Designing a minibinder against an HTH arsR-type domain-containing protein

The target was an HTH arsR-type domain-containing protein from Alphaproteobacteria: MALADPQGAAALGARAEQVAAVLTELSNPRRLMILCLLAEGERSVGALQDALGLGQSALSQHLARLRSAGMVATRRDGTSVHYRIADPETAKVMMALHDVFCGPESAA

The starting binder was: SSDDDDELLLLIALAIDLFEKLAENIKDEDADDPKLLEMLAKWFGRLMERIRRKMRKRGKSSAESRFLERMFERASRLFEKFVAELLKKKEKSS

Co-folded model of the target and the binder:
Amino acid sequence: MALADPQGAAALGARAEQVAAVLTELSNPRRLMILCLLAEGERSVGALQDALGLGQSALSQHLARLRSAGMVATRRDGTSVHYRIADPETAKVMMALHDVFCGPESAA
Amino acid sequence: SSDDDDELLLLIALAIDLFEKLAENIKDEDADDPKLLEMLAKWFGRLMERIRRKMRKRGKSSAESRFLERMFERASRLFEKFVAELLKKKEKSS
């Protein structure tokens, strides 16, 4: 791998930092569960609470971390707040991991 | 295609690395969460089955076969360590 100019080296460094941030957030069991659920589609906060069995405060802290990392975004639907995966590369990674972990591969 | 096969091998390695990090980050209160424990066990079982299925496929190179064997052994040891750590934490919190 040869980086011929400073712009190329800077762009590679930024991508490496984003990947490291994604892996850091995935290394927490509750945030991994959140991202696995969101890989299936957009979810309300209430739906996430129910699926995870988490209190509002704990879930809010995890969601705030994922928002800060740029991995998720919100949409307001009336009085409800909905979360979705916002980063296309994160979406691809989570879809692939979901298929490995939760897919019906045994039926094949 | 060989591109799809390479992606699966990388995904297997990534999944094992993630399970290693998850095991490091399990807290005492997590050991009493049956939803978390069940989900992790299912994820790990499916990862092991996918490694096993890929190992049974024909036409693999020697390097690919050795890689899969190493990944299967690493994942097996990680699972044993993970279960042992969770049981220790569950006894403490009980």

Every structure and binding outcome here was predicted by computation, and none was measured.

1. The first mutant changed binder leucine 14 to valine and aspartate 30 to leucine. Predicted binding was weaker, and no reliable complex emerged. Leu14 had only grazed target Leu23 and Leu97, while Asp30 had formed a salt bridge with target Arg30. Leucine cannot pair with a charge, which may explain the loss.

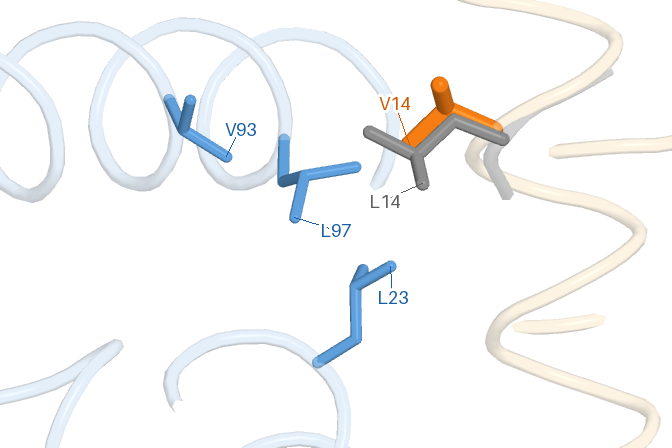
Leucine 14 to valine, overlaid on the earlier pose, with the old side chain gray, the new orange, and target Leu23, Val93 and Leu97 blue. In every panel, a dashed line is a polar contact in that particular model; the discussion ignores those that don't recur across predictions.

2. Swapping lysine 21 to tyrosine, aspartate 30 to glutamine and methionine 39 to glutamine also weakened predicted binding, leaving the placement uncertain. Lys21 had rested against target Ser27, and Met39 against target Met33. The charge facing target Arg30 was gone again, and an amide probably suited Met33 poorly.

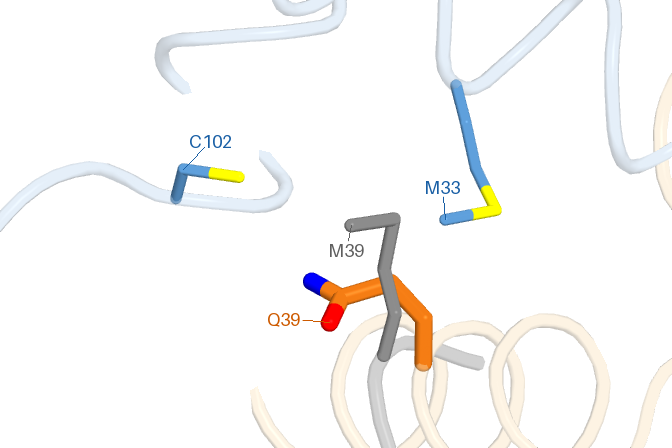
Methionine 39 to glutamine, overlaid on the earlier pose, near target Met33 and Cys102.

3. With leucine 22 to tryptophan and lysine 42 to glutamate, predicted binding was weaker. Leu22, on helix 1, had nestled against target Ser27, Asn28, Pro29 and Leu32, whereas Lys42 had no steady partner. Tryptophan may have been too bulky, though there was no trustworthy pose to show it.

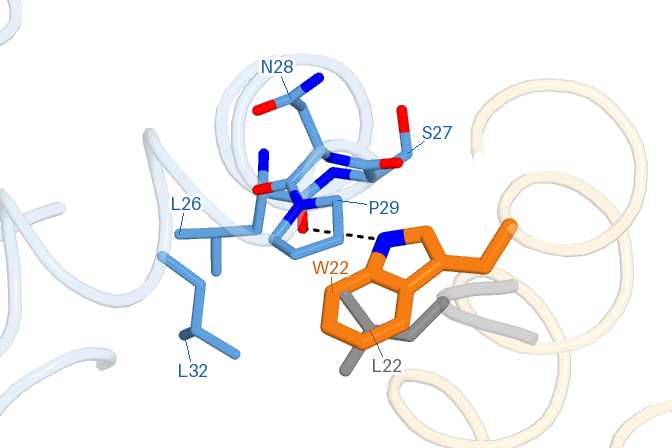
Leucine 22 to tryptophan, beside target Ser27, Asn28, Pro29 and Leu32.

4. Next came asparagine 25 to aspartate and arginine 46 to leucine, giving weaker predicted binding and no dependable pose. Both original residues had hydrogen-bonded to the target backbone, Asn25 at Ser27 and Arg46 at Phe101. Neither new side chain could donate such a bond, a plausible cost.

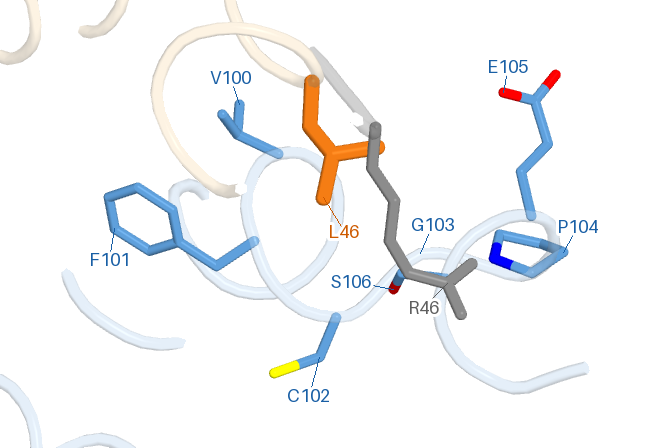
Arginine 46 to leucine, near target Phe101 and Cys102.

5. Changing leucine 11 to lysine and leucine 22 to valine made predicted binding stronger. Lys11 kept the contacts with target Ala96 and Val100 and added a salt bridge to target Asp99, as suits a long carbon chain with a charged tip. The smaller Val22 still met target Ser27 and Pro29. Either swap could have been responsible, and both were carried forward in what became the current lead.

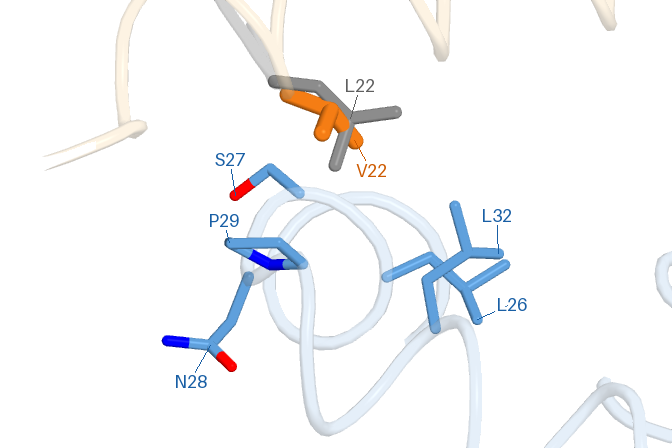
Leucine 22 to valine, beside target Ser27 and Pro29.

6. Asparagine 25 to glutamine, leucine 36 to alanine and leucine 40 to phenylalanine left predicted binding weaker than the current lead's. The binder shifted, and Gln25 lay along target Ser27, Asn28 and Pro29 without the earlier hydrogen bonds. Both helix 3 leucines had covered target Met33, and neither replacement held a steady contact, suggesting a loss of useful hydrophobic packing.

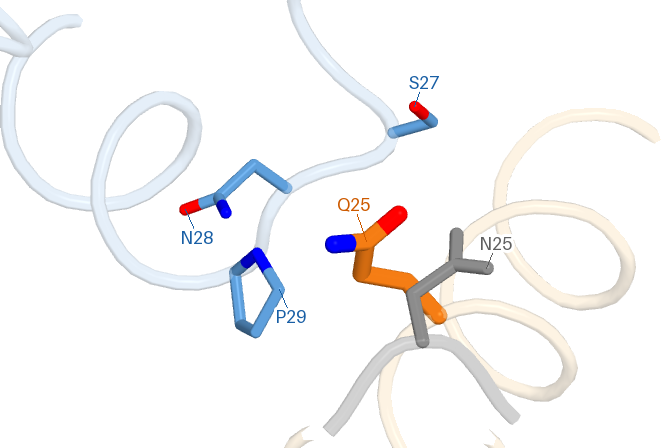
Asparagine 25 to glutamine, beside target Ser27, Asn28 and Pro29.

7. For glutamate 29 to aspartate with lysine 35 to glutamate, the prediction was weaker binding. Lys35 had hydrogen-bonded to the backbone of target Asp50 and leaned on target Leu52. Glu35, whose side chain cannot donate that bond, only brushed the area. Asp29 lost a faint contact with target Arg30, and binder Ile26 came off target Pro29.

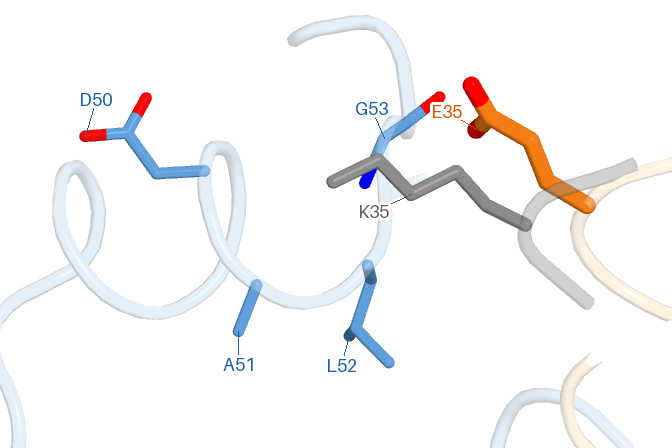
Lysine 35 to glutamate, near target Asp50, Leu52 and Gly53.

8. This mutant combined isoleucine 12 to leucine, lysine 35 to glutamate and arginine 46 to glycine, and predicted binding was far weaker. Leu12 loosened the contact with target Val100, Glu35 again lacked the backbone bond, and binder Leu47 left target Phe101. Arg46 had touched the target only lightly in the current lead, so glycine may have hurt by destabilizing helix 3.

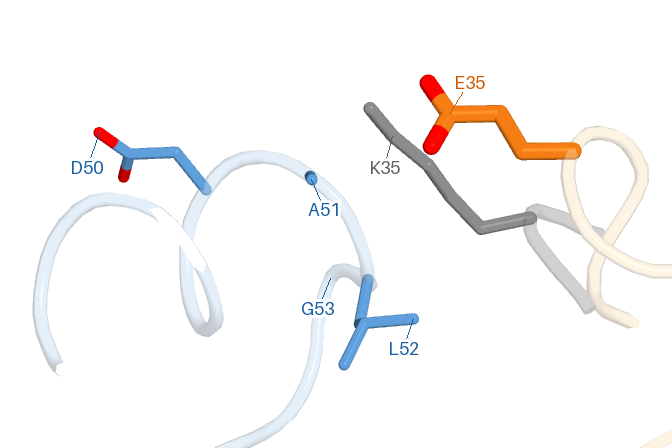
Lysine 35 to glutamate, near target Asp50, Ala51 and Leu52.

9. After swaps of leucine 36 to asparagine and arginine 50 to methionine, predicted binding was much weaker, with no credible pose. Leu36 had covered target Pro29 and Met33, and Arg50 had paired with target Glu105. One swap made a hydrophobic position polar and the other removed a charge, and either could have mattered.

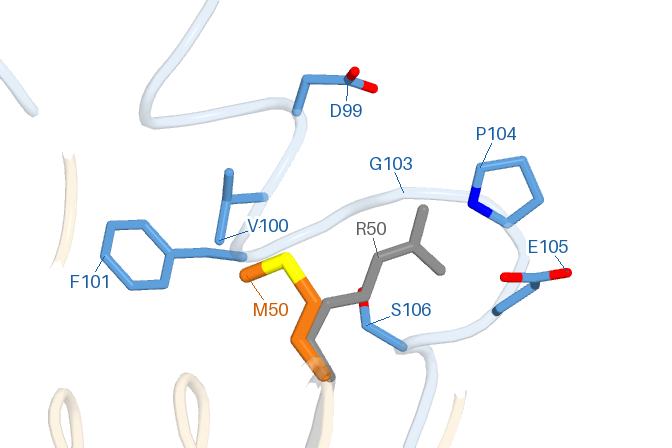
Arginine 50 to methionine, overlaid on the earlier pose, near target Val100 and Glu105.

10. Leucine 14 to isoleucine, aspartate 33 to arginine and leucine 47 to glutamate greatly weakened predicted binding, and the binder could not be placed reliably. Leu14 had met target Leu97, Asp33 had paired with target Arg30, and Leu47 had lain against target Val100 and Phe101. Repulsion between arginines and a charge on a hydrophobic patch were both plausible causes.

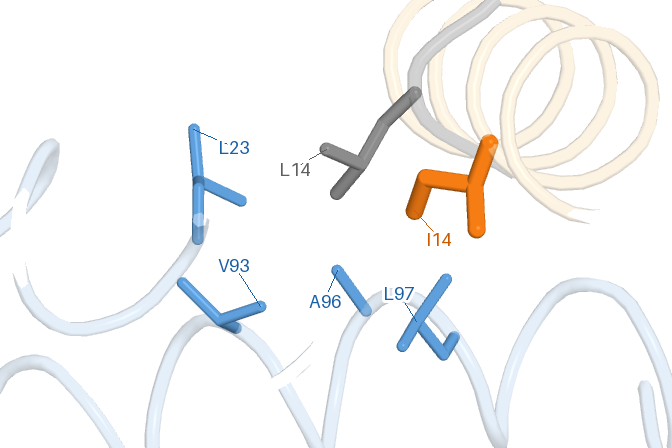
Leucine 14 to isoleucine, overlaid on the earlier pose, near target Leu23 and Leu97.

11. Together, lysine 21 to glutamine, lysine 35 to glutamate and leucine 47 to glutamine gave far weaker predicted binding and an unresolved interface. Lys21 had only skimmed target Ser27, and Glu35 had accompanied a smaller loss in mutant 7. That suggested, without proving, that target Val100 and Phe101 tolerated a polar residue 47 poorly.

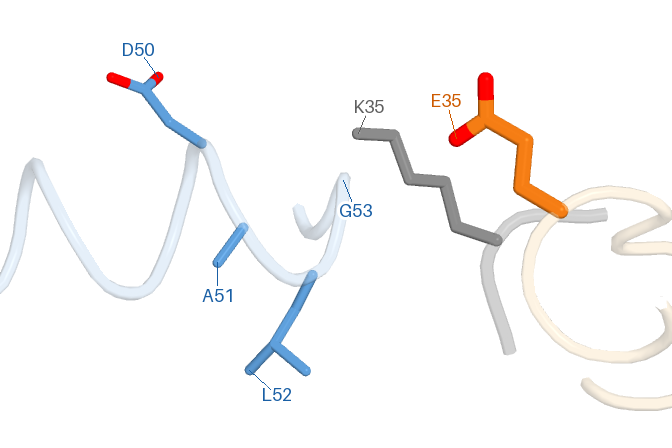
Lysine 35 to glutamate, overlaid on the earlier pose, near target Asp50 and Leu52.

12. The mutant with lysine 11 to phenylalanine and lysine 57 to arginine was predicted to bind more weakly. Phe11 kept target Ala96 but lost Val100 and the salt bridge to Asp99. Binder Ile12 and Ile26 also lost their packing. Residue 57 had no steady contact in either form, making position 11 the likelier cause.

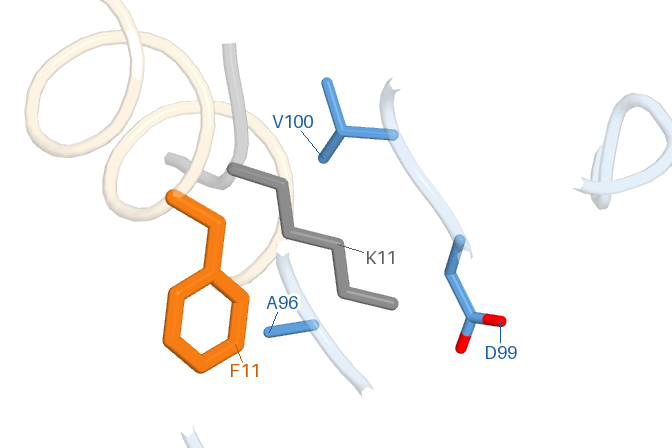
Lysine 11 to phenylalanine, beside target Ala96, Asp99 and Val100.

13. With glutamate 29 to tyrosine, lysine 35 to arginine and leucine 47 to methionine, predicted binding came out weaker. Tyr29 gained packing against target Pro29 and Arg30, and Met47 retained target Val100 and Phe101. Arg35, however, made only glancing contacts and lost the backbone bond to target Asp50, which may have outweighed the gain.

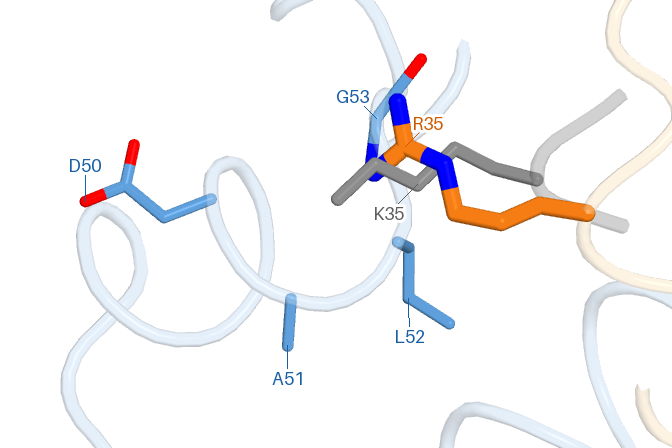
Lysine 35 to arginine, near target Asp50, Ala51, Leu52 and Gly53.

14. Leucine 18 to valine, methionine 39 to valine and arginine 50 to lysine strengthened predicted binding. Val18 still reached target Leu26, Leu32 and Leu97, Val39 kept target Met33, and Lys50 traded target Glu105 for Val100. Binder Trp43 gained target Cys102, and binder Arg46 bonded to the backbone of target Phe101, although binder Asn25 lost its hydrogen bonds. Perhaps smaller side chains let helix 3 settle better. All three swaps entered the current lead.

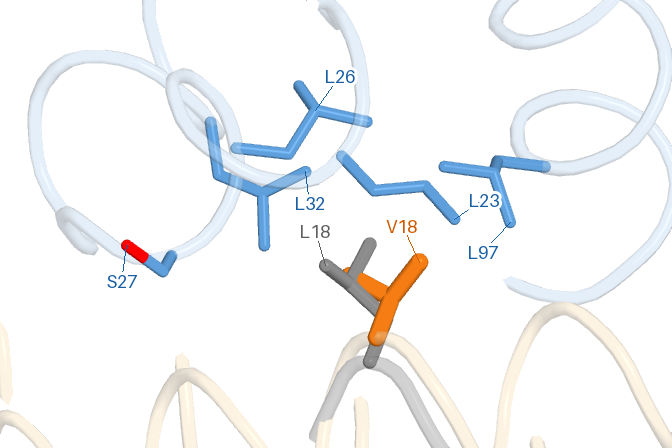
Leucine 18 to valine, among target Leu26, Leu32 and Leu97.

15. Swapping valine 22 to proline and arginine 53 to valine made predicted binding far weaker. Pro22 touched more of the target than Val22 had, but proline tends to distort a helix, and binder Ala15, Val18 and Lys21 each lost packing along helix 1. Val53 also gave up the salt bridge to target Glu105.

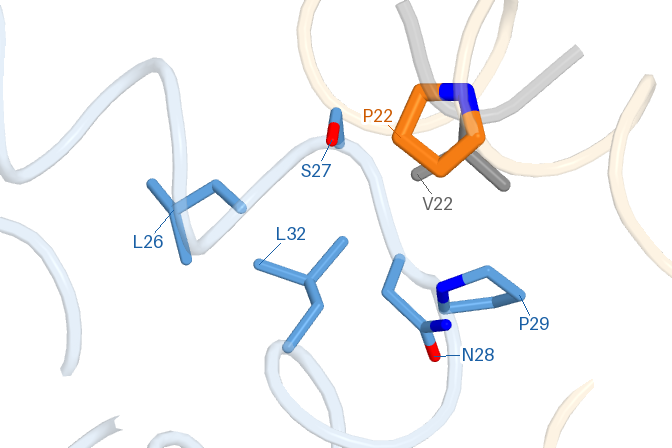
Valine 22 to proline, beside target Ser27, Asn28, Pro29 and Leu32.

16. Glutamate 29 to aspartate, lysine 35 to histidine and leucine 87 to isoleucine left predicted binding about unchanged. Lys35 by now only grazed the target, whereas His35 bonded to the backbone of target Ala51 and rested on Leu52. Binder Ala15 lost target Val100, possibly offsetting this, and neither Asp29 nor Ile87 had a steady partner. The swaps were not kept.

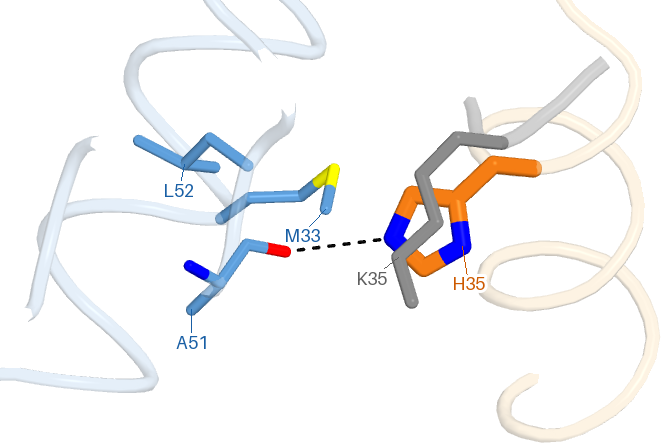
Lysine 35 to histidine, near target Met33, Ala51 and Leu52.

17. For leucine 14 to tryptophan, valine 39 to tyrosine and arginine 46 to phenylalanine, predicted binding was much weaker, without a convincing pose. The old residues had met target Leu97, Met33 and Phe101, respectively. Large rings may have crowded the interface, and phenylalanine could not replace arginine's hydrogen bond.

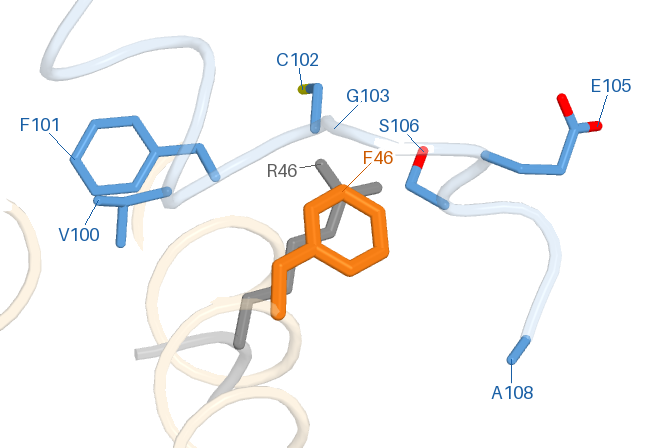
Arginine 46 to phenylalanine, near target Phe101, Gly103 and Glu105.

18. Lysine 11 to valine with alanine 15 to methionine produced weaker predicted binding. Val11 lost target Asp99 and Val100, as Phe11 had. Met15 reached target Leu97, but binder Val18 exchanged target Leu26 and Leu32 for Phe101, and binder Trp43 left target Cys36 while gaining other contacts. The added bulk may have disturbed the fit.

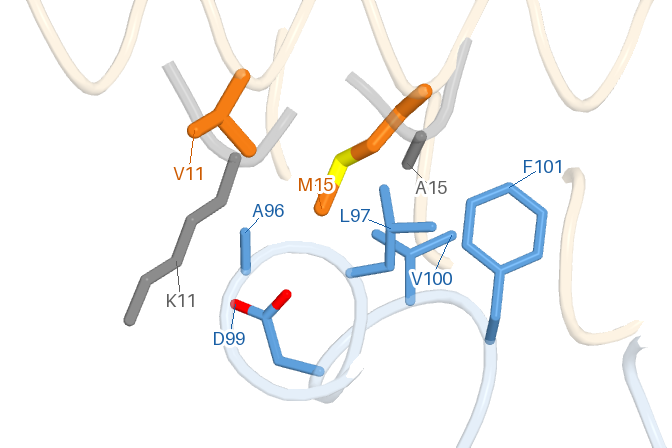
Alanine 15 to methionine and lysine 11 to valine, near target Leu97, Asp99 and Val100.

19. With isoleucine 26 to leucine and alanine 31 to leucine, predicted binding was stronger, and both swaps were kept. Binder Leu26, in a loop, sat against target Pro29 just as isoleucine had, and residue 31, on helix 2, had no steady target contact before or after. The contacts did not explain the gain.

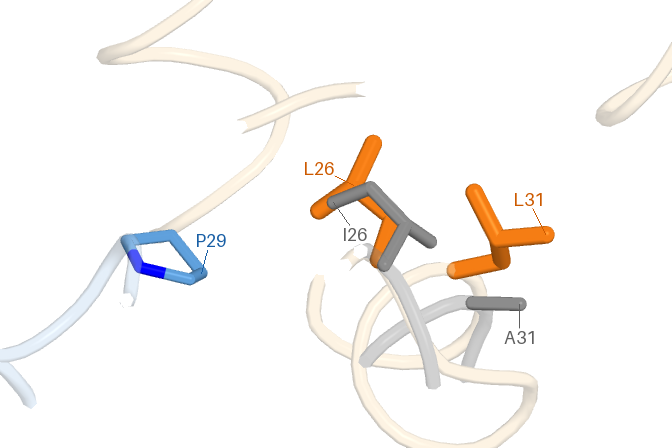
Isoleucine 26 to leucine and alanine 31 to leucine, with target Pro29.

The best design combined the swaps of mutants 5, 14 and 19, with a confidently modelled interface and far stronger predicted binding than the start: SSDDDDELLLKIALAIDVFEKVAENLKDEDLDDPKLLEVLAKWFGRLMEKIRRKMRKRGKSSAESRFLERMFERASRLFEKFVAELLKKKEKSS

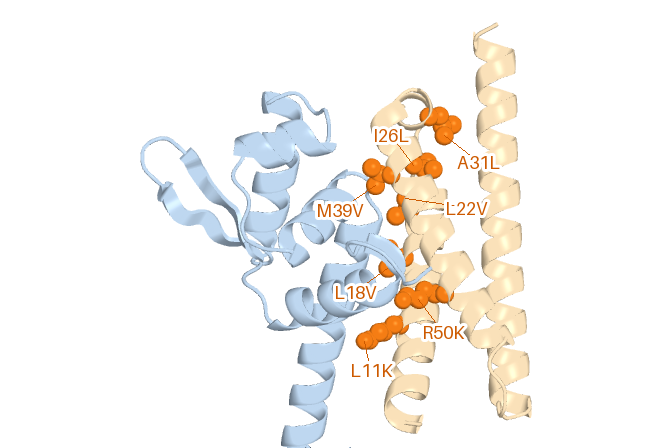
The final complex, with the target pale blue, the binder pale orange and side chains changed from the start as orange spheres.

Because swaps always came in groups, the preferences at each position remained inferences. The predictions favored a compact hydrophobic face on binder helix 1, with Leu14, Ala15, Val18 and Val22 spanning target Leu26, Pro29, Leu32, Leu97, Val100 and Phe101. Binder Leu26 and Leu36 covered target Pro29, and binder Val39 met target Met33. Two binder aromatics were never swapped: Phe19 lay against target Phe101, and Trp43 against target Leu32, Met33, Cys36, Phe101 and Cys102.

Around this core, the predictions favored lysine at binder position 11 for target Asp99, aspartates at 30 and 33 for target Arg30, arginine at 46 for the target backbone at Phe101 and Gly103, and lysine at 50 beside target Val100. They disfavored binders with large rings at 14, 22 or 39, polar residues at 36, 39 or 47, glutamate at 35, or proline or glycine introduced into the contacting helices.